Q: The target is a calcium-binding protein from Cytophagales.

Target sequence: MLSEEEIEQKIYDEIIVDCYDELEASAGWYNYLEENLLFPFKATAQLKKRAGSTELQEVEILGLASRPEDFTGKDFNLQMQSGDYIFPVAYSQLSNLRASPETLEAFTVWDYWVRK

Starting minibinder: MSEEEERAEIERMLEEALDKMERELGMPPEVKELMRAAFEQIMEQLGREKMREALLATYEIKSRRVEARKRRAQ

Predicted complex (target, then binder):
């Protein structure tokens, strides 16, 4: 498990190093996540219905659904499969990730970055 | 246009797209509810244009899978 110091070194010395604007940093995040997230993995999707109730759905995450320019905010899209349907879901809607250590580490680095 | 009016228009566009998928691709009602929830979150976090892109991509993927299945059944 990475310390906060190790996470910050990874971000500033590897992921967004030599980035001069928001779009360059976004592409850095895309490259890091694309290289370090291992698919597929299972997760729980928390889907808030219009009636106000929240449904928990067991899903399989198949890949990134966001483009290199889409990592400037606090969220991004992943491609999920539920039954016979494949569609994107925001990362923030997922919980209980059952993935490889490498994948969980990459998400931890992202979580640290957007929480600041 | 007010934010309330723009939000209502986006919700109508989303519902029209979901209804089209249900009608043309045979999407079950429970999947429609899951998609609506997912796309509404995408709109809130990434904006209208990214939600529209995601909707179009989803329709294209499912439409191609439905067509491929019909060919294999012949």
């Amino acid at each position: 498990m990475l310390s906060e110091e190790e996470i910050e070194q990874k971000i500033y010395d590897e992921i967004i190093v030599d980035c001069y604007d928001e779009l360059e940093a976004s592409a850095g995040w895309y490259n890091y996540l694309e290289e370090n997230l291992l698919f597929p993995f299972k997760a729980t999707a928390q889907l808030k219905k219009r009636a106000g109730s929240t449904e928990l759905q067991e899903v399989e995450i198949l890949g990134l659904a966001s483009r290199p320019e889409d990592f400037t905010g606090k969220d991004f899209n992943l491609q999920m499969q539920s039954g016979d349907y494949i569609f994107p879901v925001a990362y923030s809607q997922l919980s209980n990730l059952r993935a490889s250590p490498e994948t969980l580490e990459a998400f931890t680095v992202w979580d640290y970055w957007v929480r600041k | 246009m007010s934010e309330e009016e723009e939000r209502a228009e986006i919700e109508r566009m989303l519902e029209e797209a979901l209804d089209k998928m249900e009608r043309e691709l045979g999407m079950p009602p429970e999947v429609k509810e899951l998609m609506r929830a997912a796309f509404e979150q995408i709109m809130e976090q990434l904006g209208r244009e990214k939600m529209r892109e995601a909707l179009l991509a989803t329709y294209e993927i499912k439409s191609r899978r439905v067509e491929a299945r019909k060919r294999r059944a012949q």

The structures and binding effects here, however plausible, are computed rather than measured.

What does changing binder Glu33 to Asp, Arg36 to Lys and Ala38 to Leu do to binding?

A: It greatly weakens predicted binding, so the start remains our baseline, the best design so far. There, binder Ala38 rests against target Phe87, and Arg36 against target Arg50. Leucine might crowd the interface, but the new design cannot be placed reliably, leaving the cause uncertain.

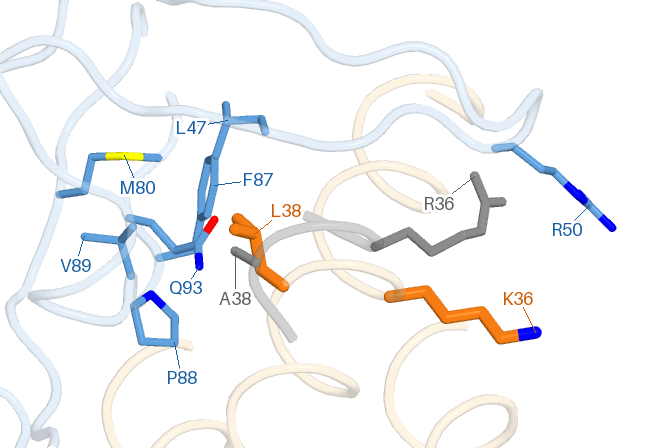
Ala38 to Leu and Arg36 to Lys near target Phe87 and Arg50, with old side chains gray, new ones orange and target residues blue. Here and below, any dashes link polar atoms that lie close in one sampled model; the text follows the consensus of the predictions, so the two can differ.

Q: Say we change Pro28 to Trp, Met35 to Tyr and Lys50 to Asn. Gain, loss or no real change?

A: A large predicted loss. In the baseline, binder Pro28 and Met35 lie against target Tyr85, and Lys50 pairs with target Asp70. No dependable binding arrangement emerges, and no single change can be blamed.

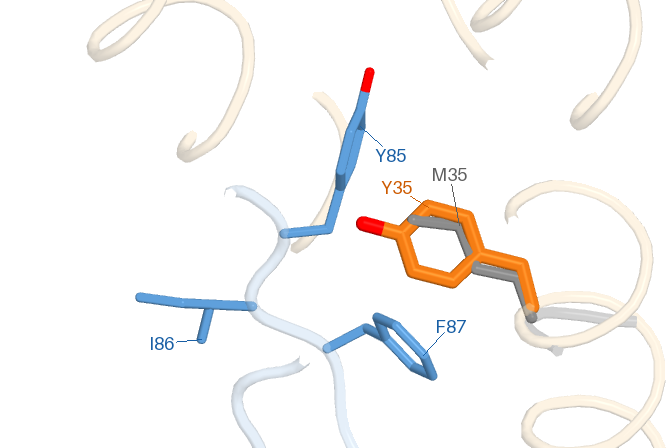
Met35 to Tyr, overlaid on the baseline pose, near target Tyr85 and Phe87.

Q: Characterise the effect of Met27 to Trp, Met35 to Leu and Lys50 to His.

A: Strongly unfavourable: modelled binding suffers. These binder positions also ordinarily meet target Tyr85, Phe87 and Asp70, but the new placement is too uncertain to explain the loss.

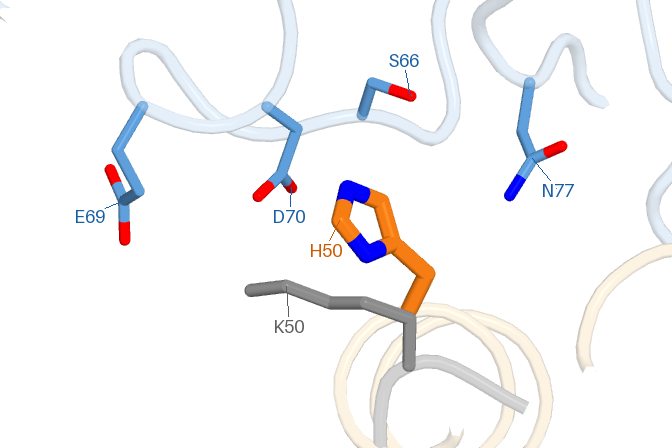
Lys50 to His near target Glu69 and Asp70.

Q: Does Lys62 to Asn leave the target bound more firmly than the baseline does?

A: Yes, far more firmly, as predicted. In the binder's third helix, lysine forms a salt bridge with target Asp84. Asparagine gives that up, stays against target Tyr85 and hydrogen-bonds to the backbone of target Ile86. Its short amide seems well suited to this exposed stretch of strand. Asn62 joins the baseline.

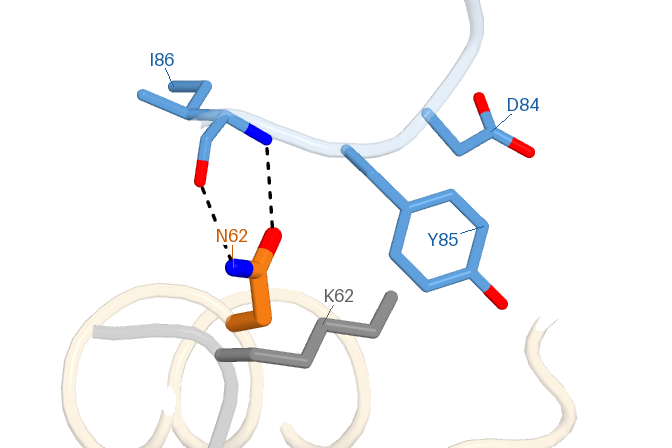
Lys62 to Asn beside target Asp84, Tyr85 and Ile86.

Q: Is Gln41 to Tyr bad news for binding?

A: No, neither good nor bad in the prediction. This second-helix position keeps its contacts with target Ala90 and Gln93 and adds a hydrogen bond to Ser92. Contacts lost elsewhere may offset that, and Gln41 stays.

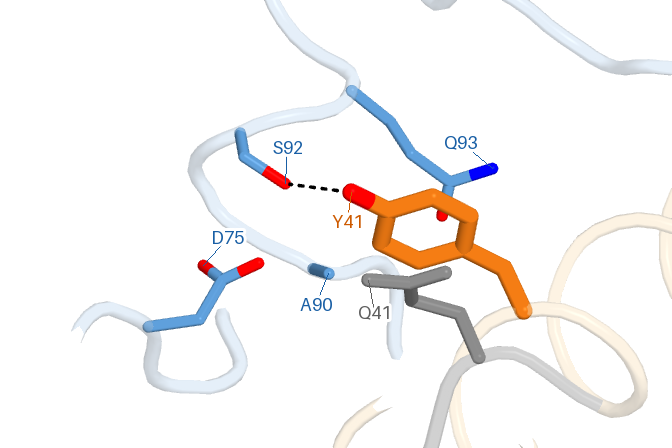
Gln41 to Tyr near target Ala90, Ser92 and Gln93.

Q: What do Gln41 to His and Ile42 to Arg do to binding?

A: Nothing notable; computed binding holds steady, and neither is kept. Histidine hydrogen-bonds to target Ser92. Arginine gains a salt bridge with target Asp75 and a hydrogen bond to Asn77, but loses isoleucine's contact with Pro88. Polar gains may merely balance lost nonpolar packing.

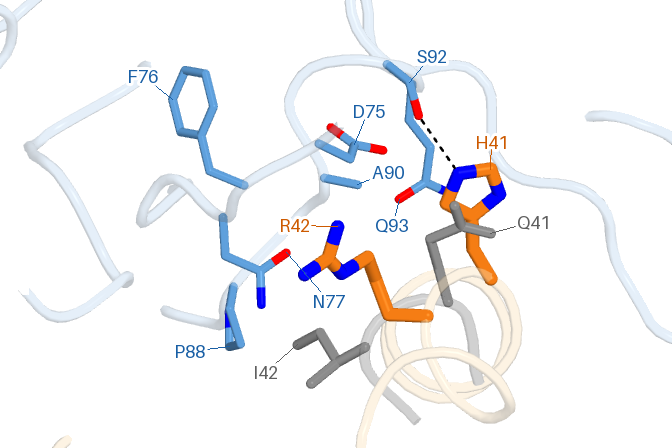
Gln41 to His and Ile42 to Arg near target Asp75, Asn77 and Ser92.

Q: Say we introduce Glu11 to Tyr and Gln41 to Lys. Gain, loss or no real change?

A: No real change is expected, so the baseline stands. Binder position 11 goes from no lasting contact to grazing target Arg50, while Lys41 keeps target Gln93 but lets go of Ala90. Position 41 appears tolerant.

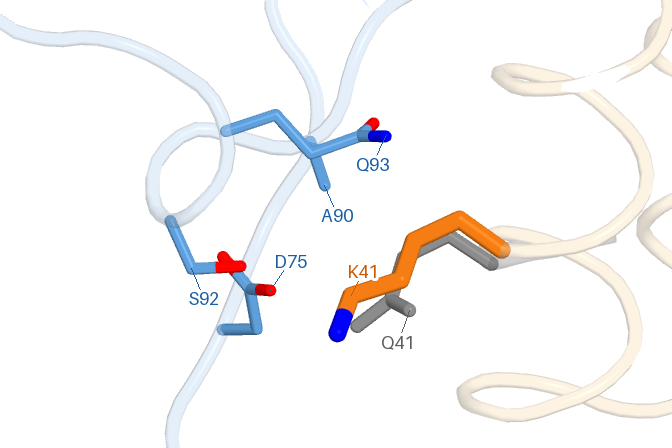
Gln41 to Lys near target Ala90 and Gln93.

Q: Characterise the effect of Ala38 to Gly.

A: Unfavourable: predicted binding suffers. Alanine's methyl group sits against target Phe87, whereas glycine only brushes nearby residues. Losing that packing probably matters, and glycine may also loosen the second helix.

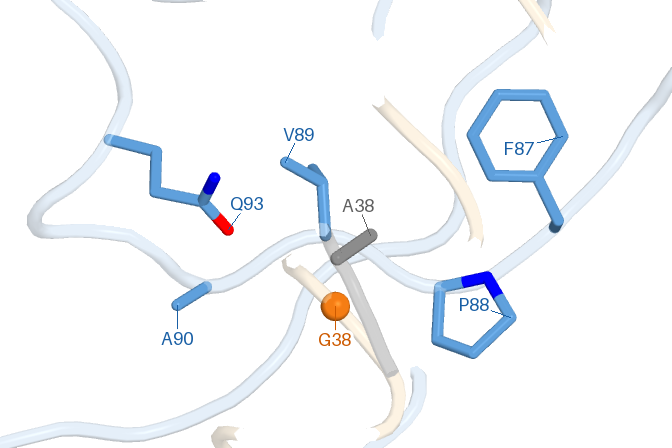
Ala38 to Gly near target Phe87 and Pro88.

Q: Does Asn62 to Ile leave the target bound more firmly?

A: No, far less firmly in the prediction. Isoleucine still touches target Tyr85, but its hydrocarbon side chain cannot hydrogen-bond to the Ile86 backbone. That bond looks important, since the loss comes even though binder Arg69 regains a salt bridge with target Asp84.

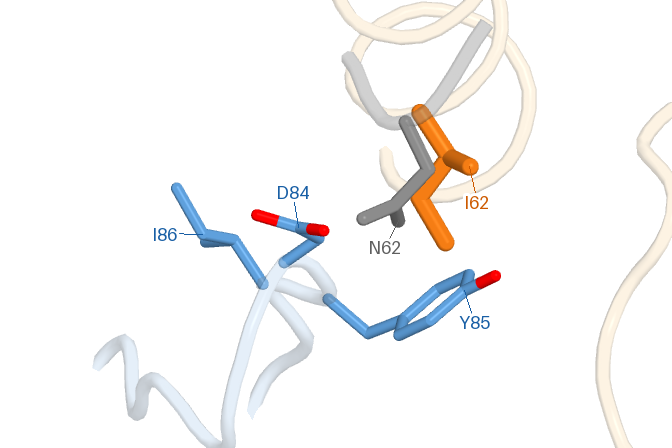
Asn62 to Ile beside target Tyr85 and Ile86.

Q: Are Thr58 to Met, Asn62 to Phe and Arg69 to Ile bad news?

A: Yes, very bad news for modelled binding. Met58 retains little of threonine's contact with target Phe87, and binder positions 62 and 69 lose their hydrogen bonds to the target backbone at Ile86 and Asp84. Removing Asn62 probably contributes, though the changes are not separated.

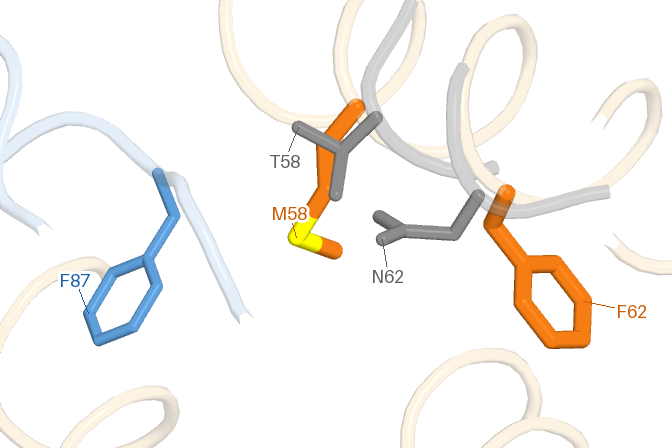
Asn62 to Phe and Thr58 to Met with target Phe87, the old binder overlaid on the new pose.

Q: What do Met35 to Leu, Phe39 to Val and Gln41 to Asn do to binding?

A: They are predicted to weaken it. Leu35 still meets target Phe87, but Val39 falls short of target Pro88, and Asn41 loses target Ala90. Thinner packing along the second helix is a plausible cause.

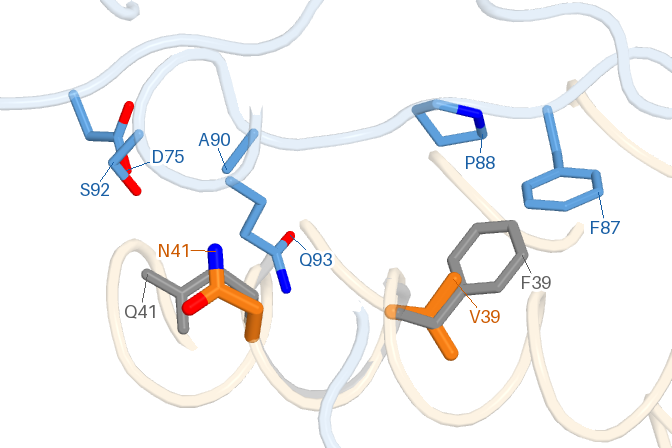
Gln41 to Asn and Phe39 to Val near target Pro88, Ala90 and Gln93.

Q: Say we change Ala38 to Tyr. Gain, loss or no real change?

A: A computed loss. Tyrosine reaches beyond target Phe87 to Leu47, Met80 and Pro88, and hydrogen-bonds to Gln57. However, the binder shifts, and its Glu15 and Arg36 lose contacts with target Arg50. With glycine also worse, alanine seems to be the size that fits.

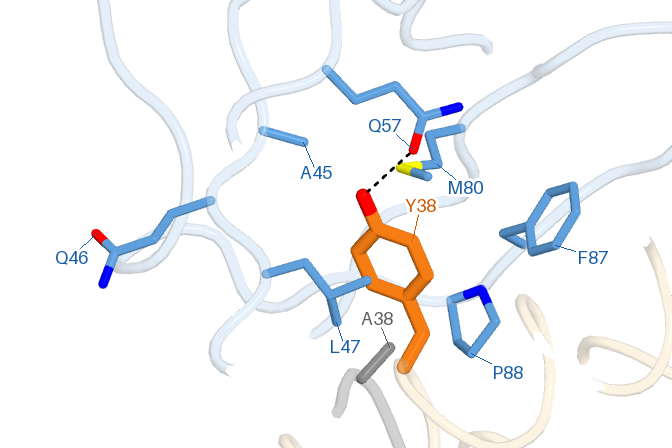
Ala38 to Tyr among target Leu47, Gln57, Met80 and Phe87.

Q: Characterise the effect of Val31 to Met and Phe39 to Val.

A: Favourable: predicted binding improves, and both enter the baseline. Binder Val31 touches only target Tyr85, while the longer, flexible methionine spans Ser82, Tyr85 and Phe87. Val39 keeps little of phenylalanine's contact with target Pro88. Wider coverage of the aromatic patch may outweigh that, though neither change is tested alone.

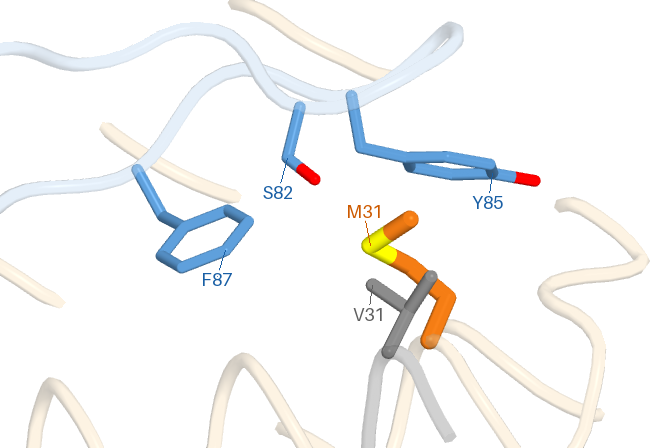
Val31 to Met near target Ser82, Tyr85 and Phe87.

Q: Does Arg65 to Leu leave the target bound more firmly?

A: No, about as firmly, by prediction. Leucine preserves the contact with target Ile86 but drops arginine's hydrogen bond to the Asp84 backbone, suggesting that this bond is dispensable. The baseline keeps Arg65.

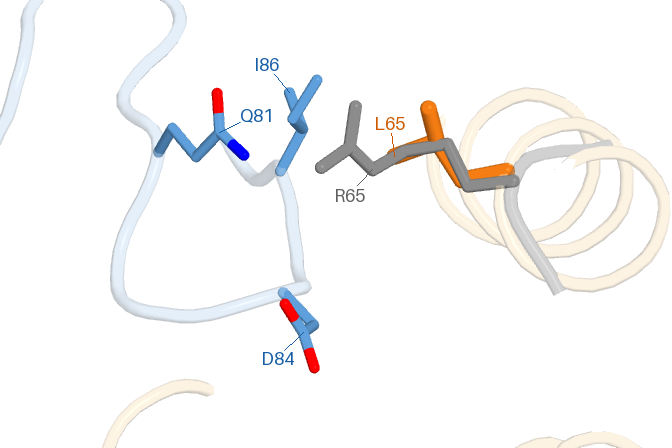
Arg65 to Leu near target Asp84 and Ile86.

Q: Are Gln45 to Arg and Arg69 to His bad news?

A: Yes, expected binding falls sharply. Binder position 45 trades a hydrogen bond with target Asn77 for one with Ser92 and a salt bridge with Asp75. His69 loses arginine's contact with target Asp84. Either change could matter, and the contacts do not readily explain so large a drop.

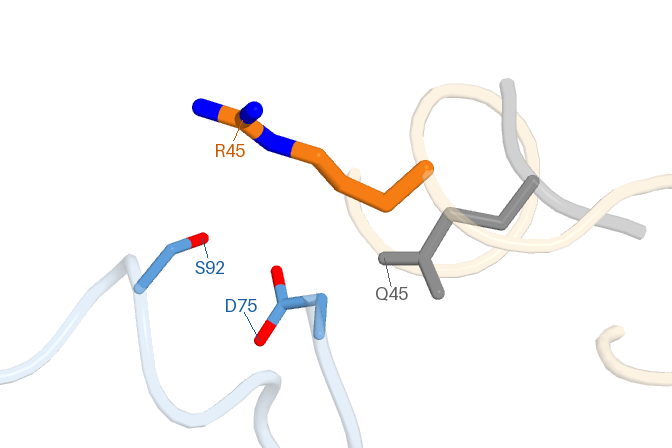
Gln45 to Arg near target Asp75 and Ser92, the old binder overlaid on the new pose.

Q: What do Glu15 to Trp, Arg36 to Trp and Arg69 to Tyr do to binding?

A: They greatly weaken it in the prediction. Both tryptophans lie against target Arg50, but its salt bridges with binder Glu15 and Glu40 disappear. Position 69 again loses target Asp84. Aromatic bulk seems a poor substitute for complementary charge here.

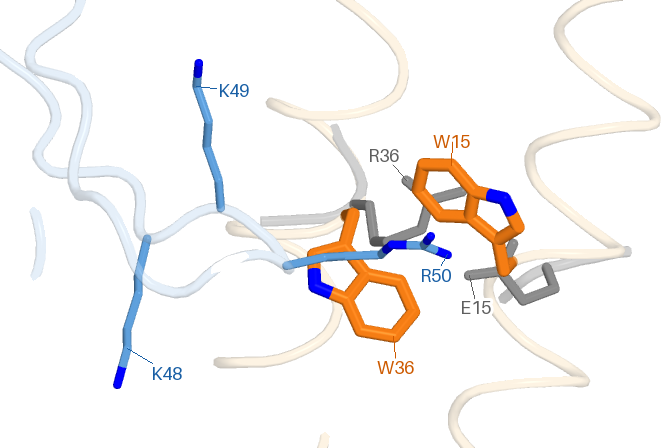
Arg36 to Trp and Glu15 to Trp near target Lys48, Lys49 and Arg50.

Q: Say we combine Val39 to Phe, Lys50 to Arg and Ala54 to Met. Gain, loss or no real change?

A: A predicted gain, and all three join the baseline. Phe39 restores packing against target Pro88, and Met54 reaches target Ala65 and Pro88 where alanine makes no lasting contact. Binder Arg50 keeps the salt bridge with target Asp70, loses the one with Glu69 and lies against the like-charged Arg67. Fuller enclosure of Pro88 may help, but the credit belongs to the set.

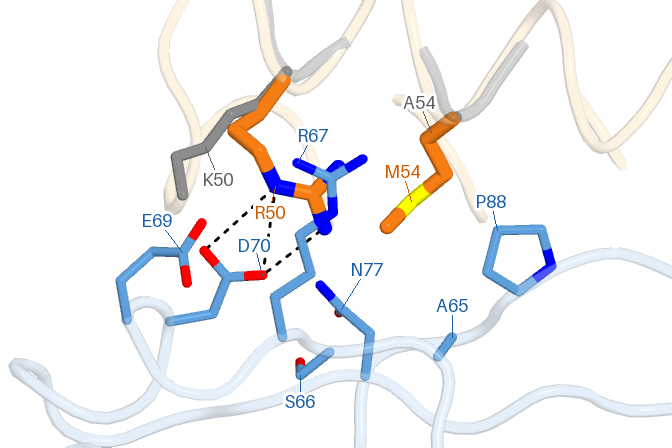
Lys50 to Arg and Ala54 to Met near target Ala65, Arg67, Asp70 and Pro88.

Q: Characterise the effect of Gln45 to His, Met54 to Phe and Thr58 to Tyr.

A: Unfavourable: computed binding suffers. Phe54 adds contact with target Asn77, and Tyr58 hydrogen-bonds to target Gln79, but His45 loses glutamine's hydrogen bond to Asn77 and its packing against target Phe76. That loss, or the bulk of the new rings, may outweigh the additions.

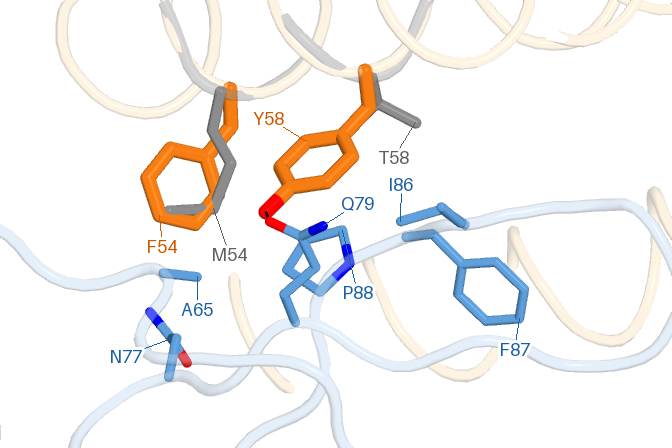
Thr58 to Tyr and Met54 to Phe near target Asn77, Gln79 and Pro88.

Q: Do Met35 to Val, Arg50 to Tyr and Asn62 to Val in the binder leave the target bound more firmly?

A: No, far less firmly, as modelled. Val35 loses target Tyr85, Tyr50 cannot form the salt bridge with target Asp70, and Val62 lacks the hydrogen bond to target Ile86. This fits the other replacements of Asn62, although all three changes may contribute.

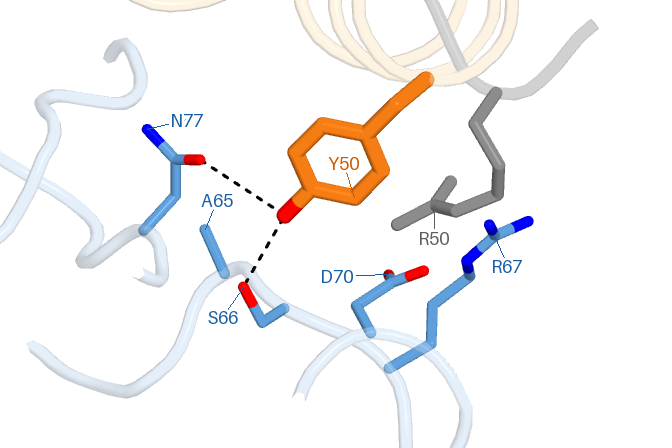
Binder Arg50 to Tyr near target Ser66 and Asp70.

Q: Which design comes out best overall?

A: The baseline carrying Val31 to Met, Lys50 to Arg, Ala54 to Met and Lys62 to Asn. It is predicted to bind far better than the start, with a confidently modelled interface.

Its sequence: MSEEEERAEIERMLEEALDKMERELGMPPEMKELMRAAFEQIMEQLGRERMREMLLATYEINSRRVEARKRRAQ

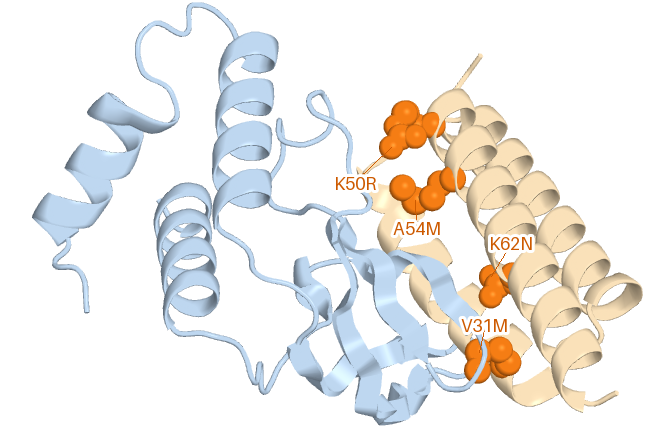
The final complex, with the target pale blue, the binder pale orange and side chains that differ from the start as orange spheres.

Q: What does this target want from a binder?

A: The predictions favour close coverage of the target strand from Tyr85 to Pro88. The clearest preference is asparagine at binder position 62, whose amide bonds to the target's Ile86 backbone. Nonpolar side chains cover the rest: binder Met31 and Met35 over target Tyr85 and Phe87, small Ala38 against Phe87, and binder Phe39 and Met54 around target Pro88. Of these, only positions 38 and 62 are tested alone.

Around that core, the favoured design has complementary polar partners: binder Glu15 and Glu40 for target Arg50, a positive side chain at binder position 50 for target Asp70, Gln45 for target Asn77, and Arg69 for target Asp84. Binder positions 41 and 65 appear more forgiving.

The predictions argue against hydrophobic side chains or lysine at 62, glycine or bulky residues at 38, and combinations that sacrifice those polar partners for extra bulk.